The starting design is a helical minibinder of 63 residues, modelled against a bacterial ACT domain-containing protein, with its second and third helices lying across the target's strands and neighbouring loops.

Target: MSVPEICVQIKNVPGQLVRVTTVLADSGLSILGMTALATGKVGWVRVIVDNSKFALEALDDYGFTVELGEAVAVQLGDEAGSIDRALRILSDEKINVDYIYNIWERDAPEAVTVLGVQSPSKVEKLLKAEGFEVVDIKA

Starting binder: LKEALKEAFKIIEENAKDINPLVYEALKKQYAEALEEGAYGFYAEAFEVFLKLFFDFKERKNQ

Predicted complex (target, then binder):
Amino acid sequence: MSVPEICVQIKNVPGQLVRVTTVLADSGLSILGMTALATGKVGWVRVIVDNSKFALEALDDYGFTVELGEAVAVQLGDEAGSIDRALRILSDEKINVDYIYNIWERDAPEAVTVLGVQSPSKVEKLLKAEGFEVVDIKA
Amino acid sequence: LKEALKEAFKIIEENAKDINPLVYEALKKQYAEALEEGAYGFYAEAFEVFLKLFFDFKERKNQ
């Protein structure tokens, strides 16, 4: 199942990312994983939290430009063979992976890989059909 | 700011064997982009968040 993902647009200047994490912490939310990319003067923060609806409302109320999206969480492990196989499956279907990061779920034995893709439901079904463990994150 | 970025990435690099290879490659690409574009503060802050989550996770596994 797809995992809810918060996307926040901020200025690419020092302190702006800290503002995002501070709002989440002050709201009692836990960050499970995050990635950030800058393009020119704009920064994009993608974050998975323990309550995505509340995080969306809190960030919006604070005045951030924020959207709720979806990503795919999958257990790939550290073995190059498993990673390579997953990437080949997606490449054969002409699916681009736009970004990659980890989430660290509280009781999970291993970190989970998050794939930013344009068709999360399709990717989830493809990886499940090929025997990968697609992780259901309560966010 | 550039020094903070380099210090954060040095720590990431020292822990590379415990990081998923796809994620590590993404972090290396972000570091290269930070140096090329001069986005030192933004990416230093992002790397610090990564390291906090990473080390919190490692501590939980050692309990």

On the binder's second helix, Leu22 meets the target's Ile83, Leu87 and Ile100, while Gln30 reaches the strand around target Ala36. The third helix runs from Phe42, on that same strand, past the target's Trp104 to Lys61. All structures and outcomes here are computed, and none has been confirmed by experiment. Each candidate is made from the best design so far, the baseline, and compared with it.

## Asn20 to Ile

If the binder's Asn20 is changed to Ile, it is predicted to bind far worse. From the loop before the second helix, Asn20 hydrogen bonds to the target's Thr113 and the backbone of Gly77. An isoleucine side chain can make neither bond, which may be why this candidate has no reliable pose.

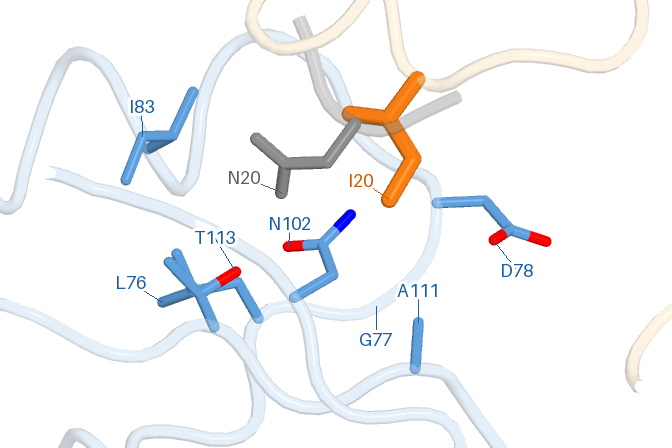
Asn20 to Ile, with the old side chain gray, the new one orange, and target residues including Gly77 and Thr113 blue. Only one of the repeated predictions is pictured each time, with dashes for its possible hydrogen bonds; the text counts only contacts that most of the models share.

## Gln30 to Phe

The Gln30 to Phe variant seems, as modelled, to bind far less strongly than the baseline. Gln30 hydrogen bonds to the target's Thr35 and Ala36 backbone while resting on Leu37. With Phe the binder cannot be placed with confidence, suggesting that this spot needs a polar partner more than a bulky ring.

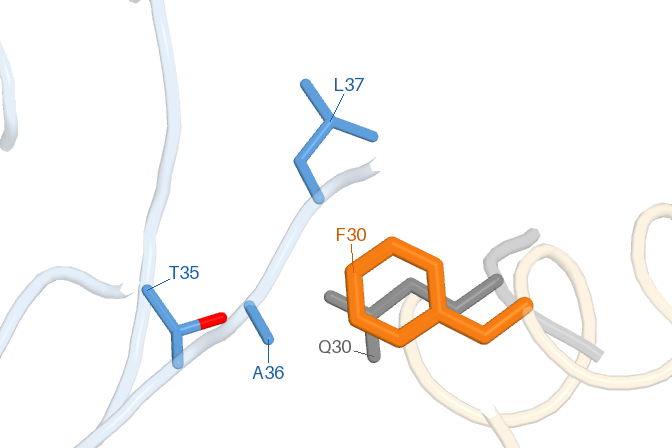
Gln30 to Phe beside target Thr35, Ala36 and Leu37.

## Ala39 to Phe

There is reason to expect that Ala39 to Phe makes binding stronger. In the loop before the third helix, alanine only grazes the target's Asn12, whereas the ring lies against both Asn12 and Ala38, probably burying more surface. This candidate becomes the baseline.

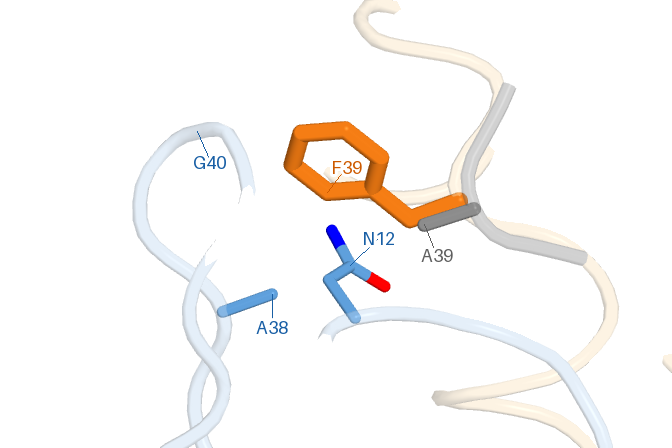
Ala39 to Phe near target Asn12, Ala38 and Gly40.

## Val23 to Gln

In terms of predicted binding, Val23 to Gln is a step backward. This second-helix position keeps its contact with the target's Tyr101 and Asn102 and gains a hydrogen bond to Asn102, but the binder's Asn20 loses its bond to the Gly77 backbone. The new bond may not repay that disturbance, so Val stays.

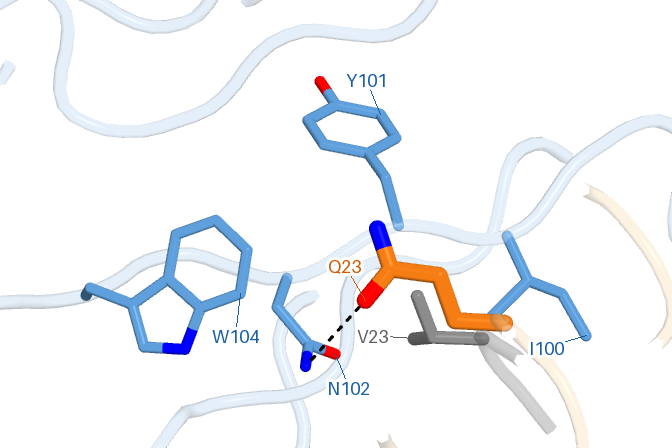
Val23 to Gln with target Ile100, Tyr101, Asn102 and Trp104.

## Arg60 to His

It would seem that Arg60 to His leaves predicted affinity far lower. Arg60, late in the third helix, sits close to the target's Arg106, so removing its charge might have eased a repulsion. Instead the binder has no dependable placement, a result the contacts do not explain.

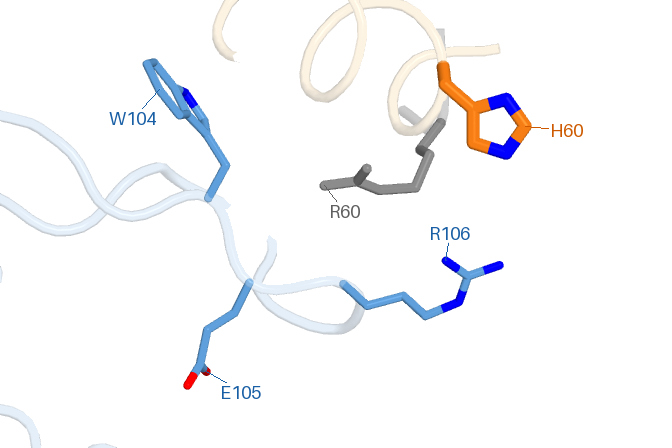
Arg60 to His, laid onto the baseline pose, near target Trp104, Glu105 and Arg106.

## Phe57 to Lys

Given Phe57 to Lys, the binder is expected to bind far worse. Phe57 projects from the third helix onto the target's Trp104 and Glu110. Lysine might look suited to the glutamate, but no convincing complex emerges, and a flexible charged chain is probably a poor substitute for a ring against tryptophan.

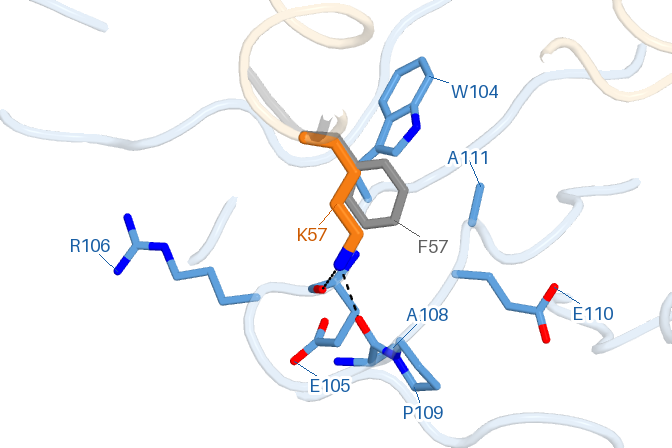
Phe57 to Lys beside target Trp104 and the loop containing Glu110.

## Arg60 to Pro

The Arg60 to Pro variant appears in the prediction to bind far less strongly than the baseline. Again the like charge near the target's Arg106 is gone, and again the pose is uncertain. Proline disrupts helices, but that cannot account for histidine too, so the preference for arginine remains unexplained.

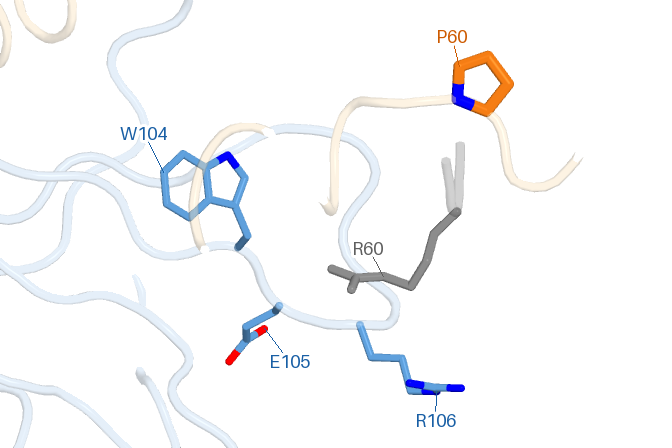
Arg60 to Pro, laid onto the baseline pose, with target Trp104, Glu105 and Arg106.

## Ala46 to Phe

We can expect Ala46 to Phe to strengthen binding. This third-helix alanine scarcely reaches the target's Leu17, Met34 and Ala36, while the ring settles along Met34, Thr35 and Ala36. The binder's Asn20 loses its bond to Gly77 and its Leu53 comes off Gly33, but covering the strand apparently outweighs both losses. Phe46 joins Phe39 in the baseline.

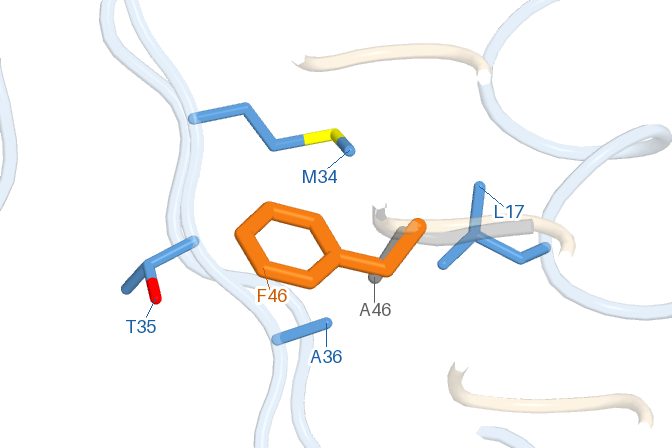
Ala46 to Phe among target Leu17, Met34, Thr35 and Ala36.

## Phe46 to His

For computed binding, Phe46 to His is neither a gain nor a loss. Histidine covers the same target stretch, Met34 to Ala36, and the binder's Leu53 regains contact with Gly33. A ring that fills the space seems sufficient, even a more polar one. The baseline keeps Phe.

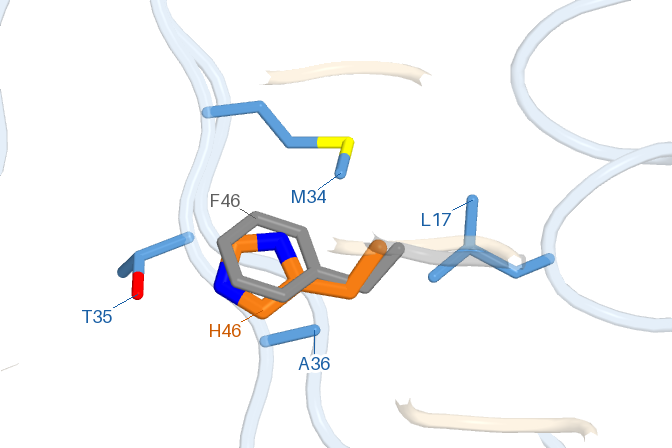
Phe46 to His among target Leu17, Met34, Thr35 and Ala36.

## Leu22 to Met

Leu22 to Met would seem to leave modelled affinity about where it was. Both side chains nestle against the target's Ile83, Leu87 and Ile100, so this greasy patch apparently accepts either hydrophobic shape. Leu22 is retained.

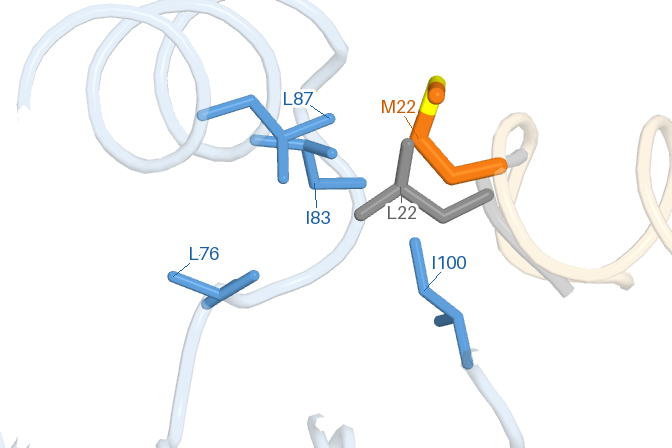
Leu22 to Met with target Leu76, Ile83, Leu87 and Ile100.

## Glu33 to Pro and Phe54 to Val

If the binder receives both Glu33 to Pro and Phe54 to Val, it is predicted to bind far worse. Glu33, on the second helix, only brushes the target's Ala38, while Phe54, on the third, leans on Trp104. The candidate has no trustworthy pose. Proline could distort the helix and valine could uncover the tryptophan, but their effects cannot be separated.

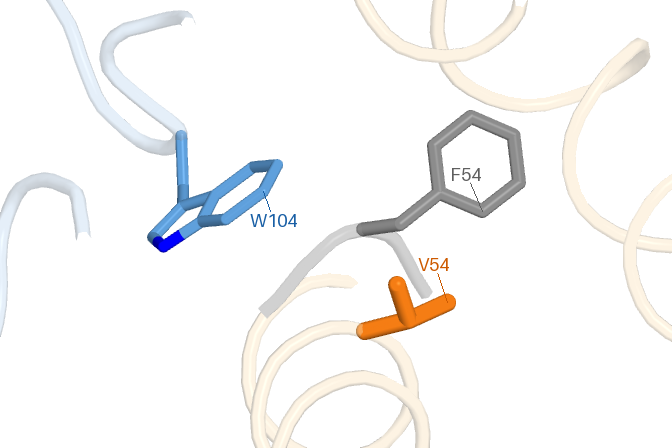
Phe54 to Val beside target Trp104.

## Phe39 to Ala

It seems from the prediction that the Phe39 to Ala variant binds about as strongly as the baseline. Contact with the target's Asn12, Ala38 and Gly40 shrinks to a light touch on Asn12. The ring helped earlier and may matter less now that Phe46 is present, though the contacts do not show why. Phe39 stays.

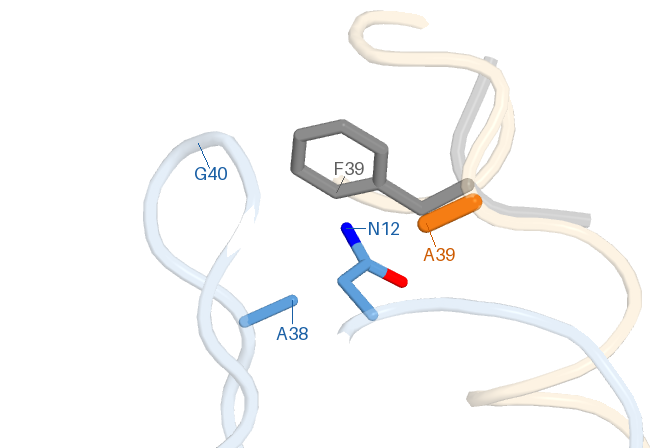
Phe39 to Ala near target Asn12, Ala38 and Gly40.

## Ala26 to Arg

There is reason to expect much weaker binding from Ala26 to Arg. On the second helix, Ala26 makes only glancing contact with the target's Ile100, yet with arginine the binder finds no clear seat. Light contact need not mean spare room, and a long charged side chain may simply not fit.

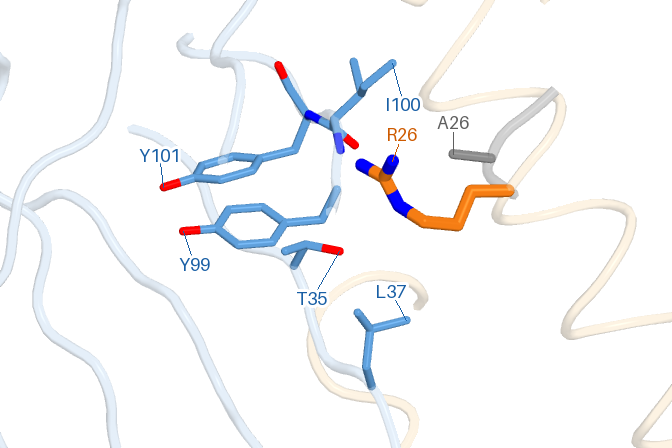
Ala26 to Arg, laid onto the baseline pose, near target Thr35, Leu37, Ile100 and Tyr101.

## Leu1 to Ile and Phe50 to Ser

In predicted binding, Leu1 to Ile with Phe50 to Ser is a step back from the baseline. The binder's first residue loses its steady contact with the target's Pro14, and on the third helix serine hardly reaches Trp104, where the ring had rested. Either loss of nonpolar contact could be responsible.

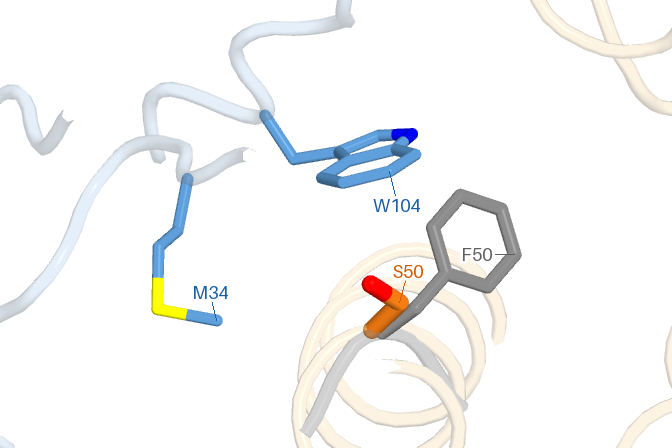
Phe50 to Ser with target Met34 and Trp104.

## Leu22 to Met and Tyr43 to Ile

Together, Leu22 to Met and Tyr43 to Ile would seem to leave computed affinity far lower. Met22 keeps the same hydrophobic partners and was neutral alone, which points to position 43 on the third helix. Tyr43 lies on the target's Leu37 and Ala38 and hydrogen bonds to the Ala38 backbone, whereas isoleucine merely skims Ala36. The binder's Gln30 and Phe42 also lose Leu37, although Phe42 picks up Leu17.

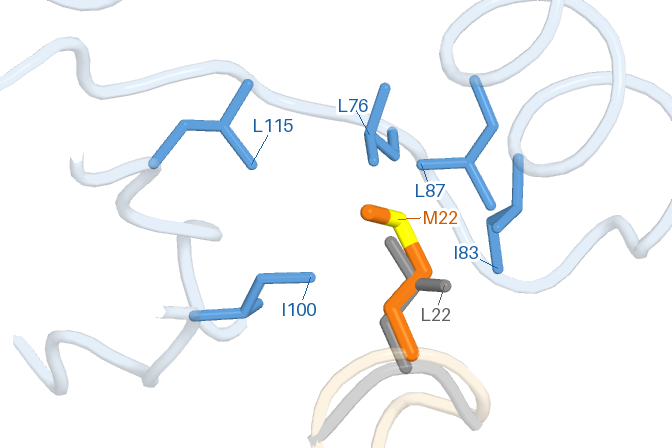
Leu22 to Met with target Leu76, Ile83, Leu87, Ile100 and Leu115.

## Val23 to Ala and Glu45 to Tyr

With Val23 to Ala and Glu45 to Tyr, the binder is expected to bind far worse. Val23 rests on the target's Tyr101 and Asn102. Glu45, on the third helix, tucks against the target's Pro14, Gly15, Leu17 and Val18, hydrogen bonding to the backbone of Gly15 and Leu17. No reliable pose remains, and either mutation could be the cause.

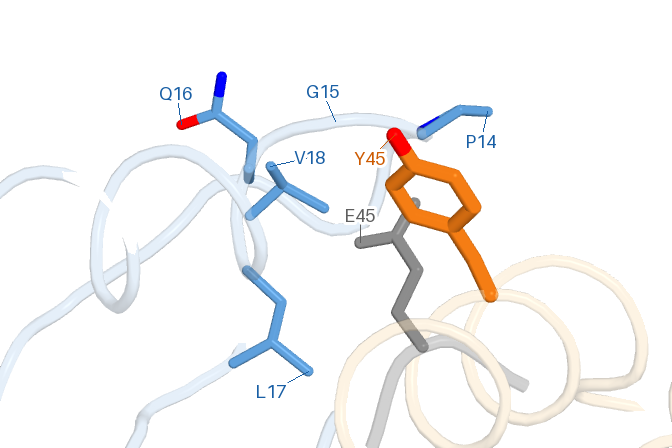
Glu45 to Tyr beside the target segment from Pro14 to Val18.

## Tyr43 to Gln

As modelled, the Tyr43 to Gln variant seems to bind far less strongly than the baseline. Glutamine could in principle hydrogen bond to the target's Ala38 backbone as tyrosine does, but the binder's position becomes uncertain. Taken with isoleucine, this suggests that the site favors a broad ring over Leu37, perhaps together with the hydrogen bond.

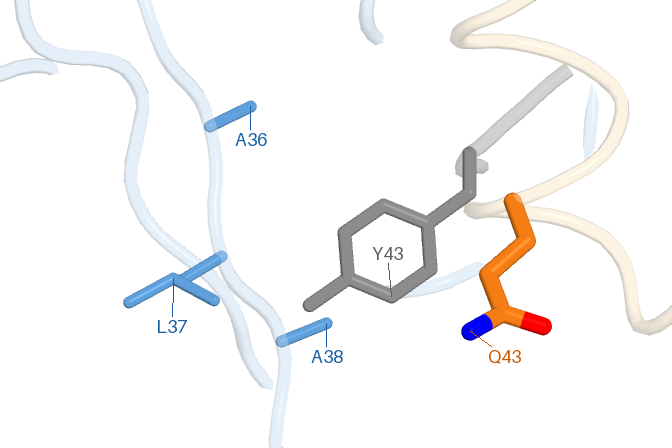
Tyr43 to Gln beside target Ala36, Leu37 and Ala38.

## Glu45 to Val

Glu45 to Val can be expected to make binding much weaker. Glu45 meets the target's Gly15 and Leu17 backbone at the start of a helix, where free amide groups and the helix dipole suit a carboxylate. Valine cannot cap a helix this way, nor could tyrosine supply the charge, which plausibly explains why neither candidate docks convincingly.

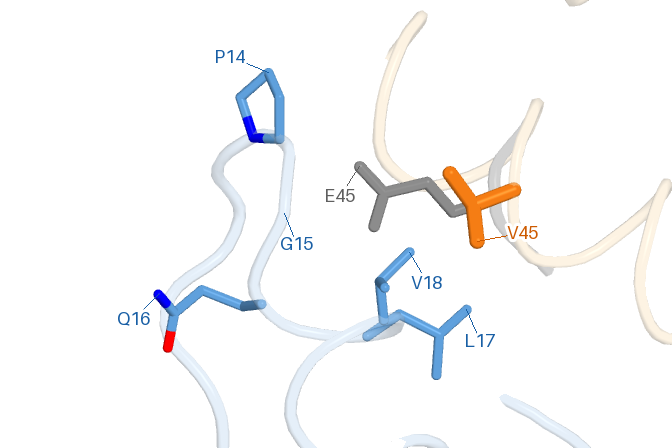
Glu45 to Val beside the target segment from Pro14 to Val18.

## Phe50 to Leu and Phe57 to Tyr

In terms of predicted binding, Phe50 to Leu with Phe57 to Tyr is an improvement over the baseline. Leu50 retains only a faint contact with the target's Trp104. Tyr57 keeps a ring on Trp104, adds contact with Glu105 and hydrogen bonds to the Ala111 backbone. That bond is an attractive explanation, but neither mutation is tested alone. Both are carried forward.

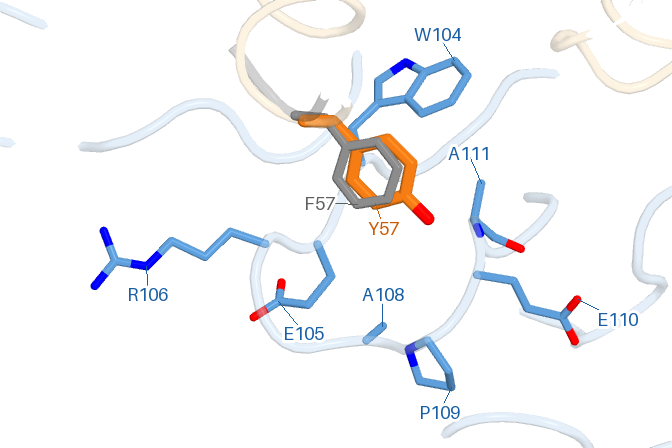
Phe57 to Tyr with target residues including Trp104, Glu105 and Ala111.

## The best design and what the target wants

The best design combines Ala39 to Phe, Ala46 to Phe, Phe50 to Leu and Phe57 to Tyr. It is predicted to bind far better than the start, with a confidently modelled interface.

Final binder: LKEALKEAFKIIEENAKDINPLVYEALKKQYAEALEEGFYGFYAEFFEVLLKLFFDYKERKNQ

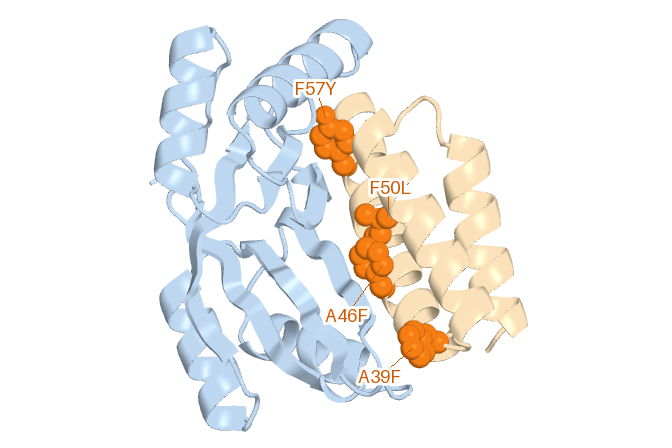
The final complex, with the target pale blue, the binder pale orange and the side chains that differ from the start as orange spheres.

The predictions favor a binder that covers the target's strand from Met34 to Ala38 with rings: Tyr at 43 and Phe or His at 46, alongside the untested Phe42. A ring at 39 appears dispensable once Phe46 is present. Against the target's Trp104 they favor an aromatic residue at binder position 57, best seen as Tyr paired with Leu50, while the patch around target Ile83 takes Leu or Met at 22.

Around that packing, the predictions favor specific polar side chains on the binder: Asn20 by target Thr113, Gln30 by Thr35 and Ala36, and Glu45 at the helix start following Gly15. They also favor keeping the binder's Val23, a small residue at 26 and, for unclear reasons, Arg60. The changes to avoid are hydrophobic replacements for those polar residues, loss of the ring at 43 or 57, and probably proline within the helices.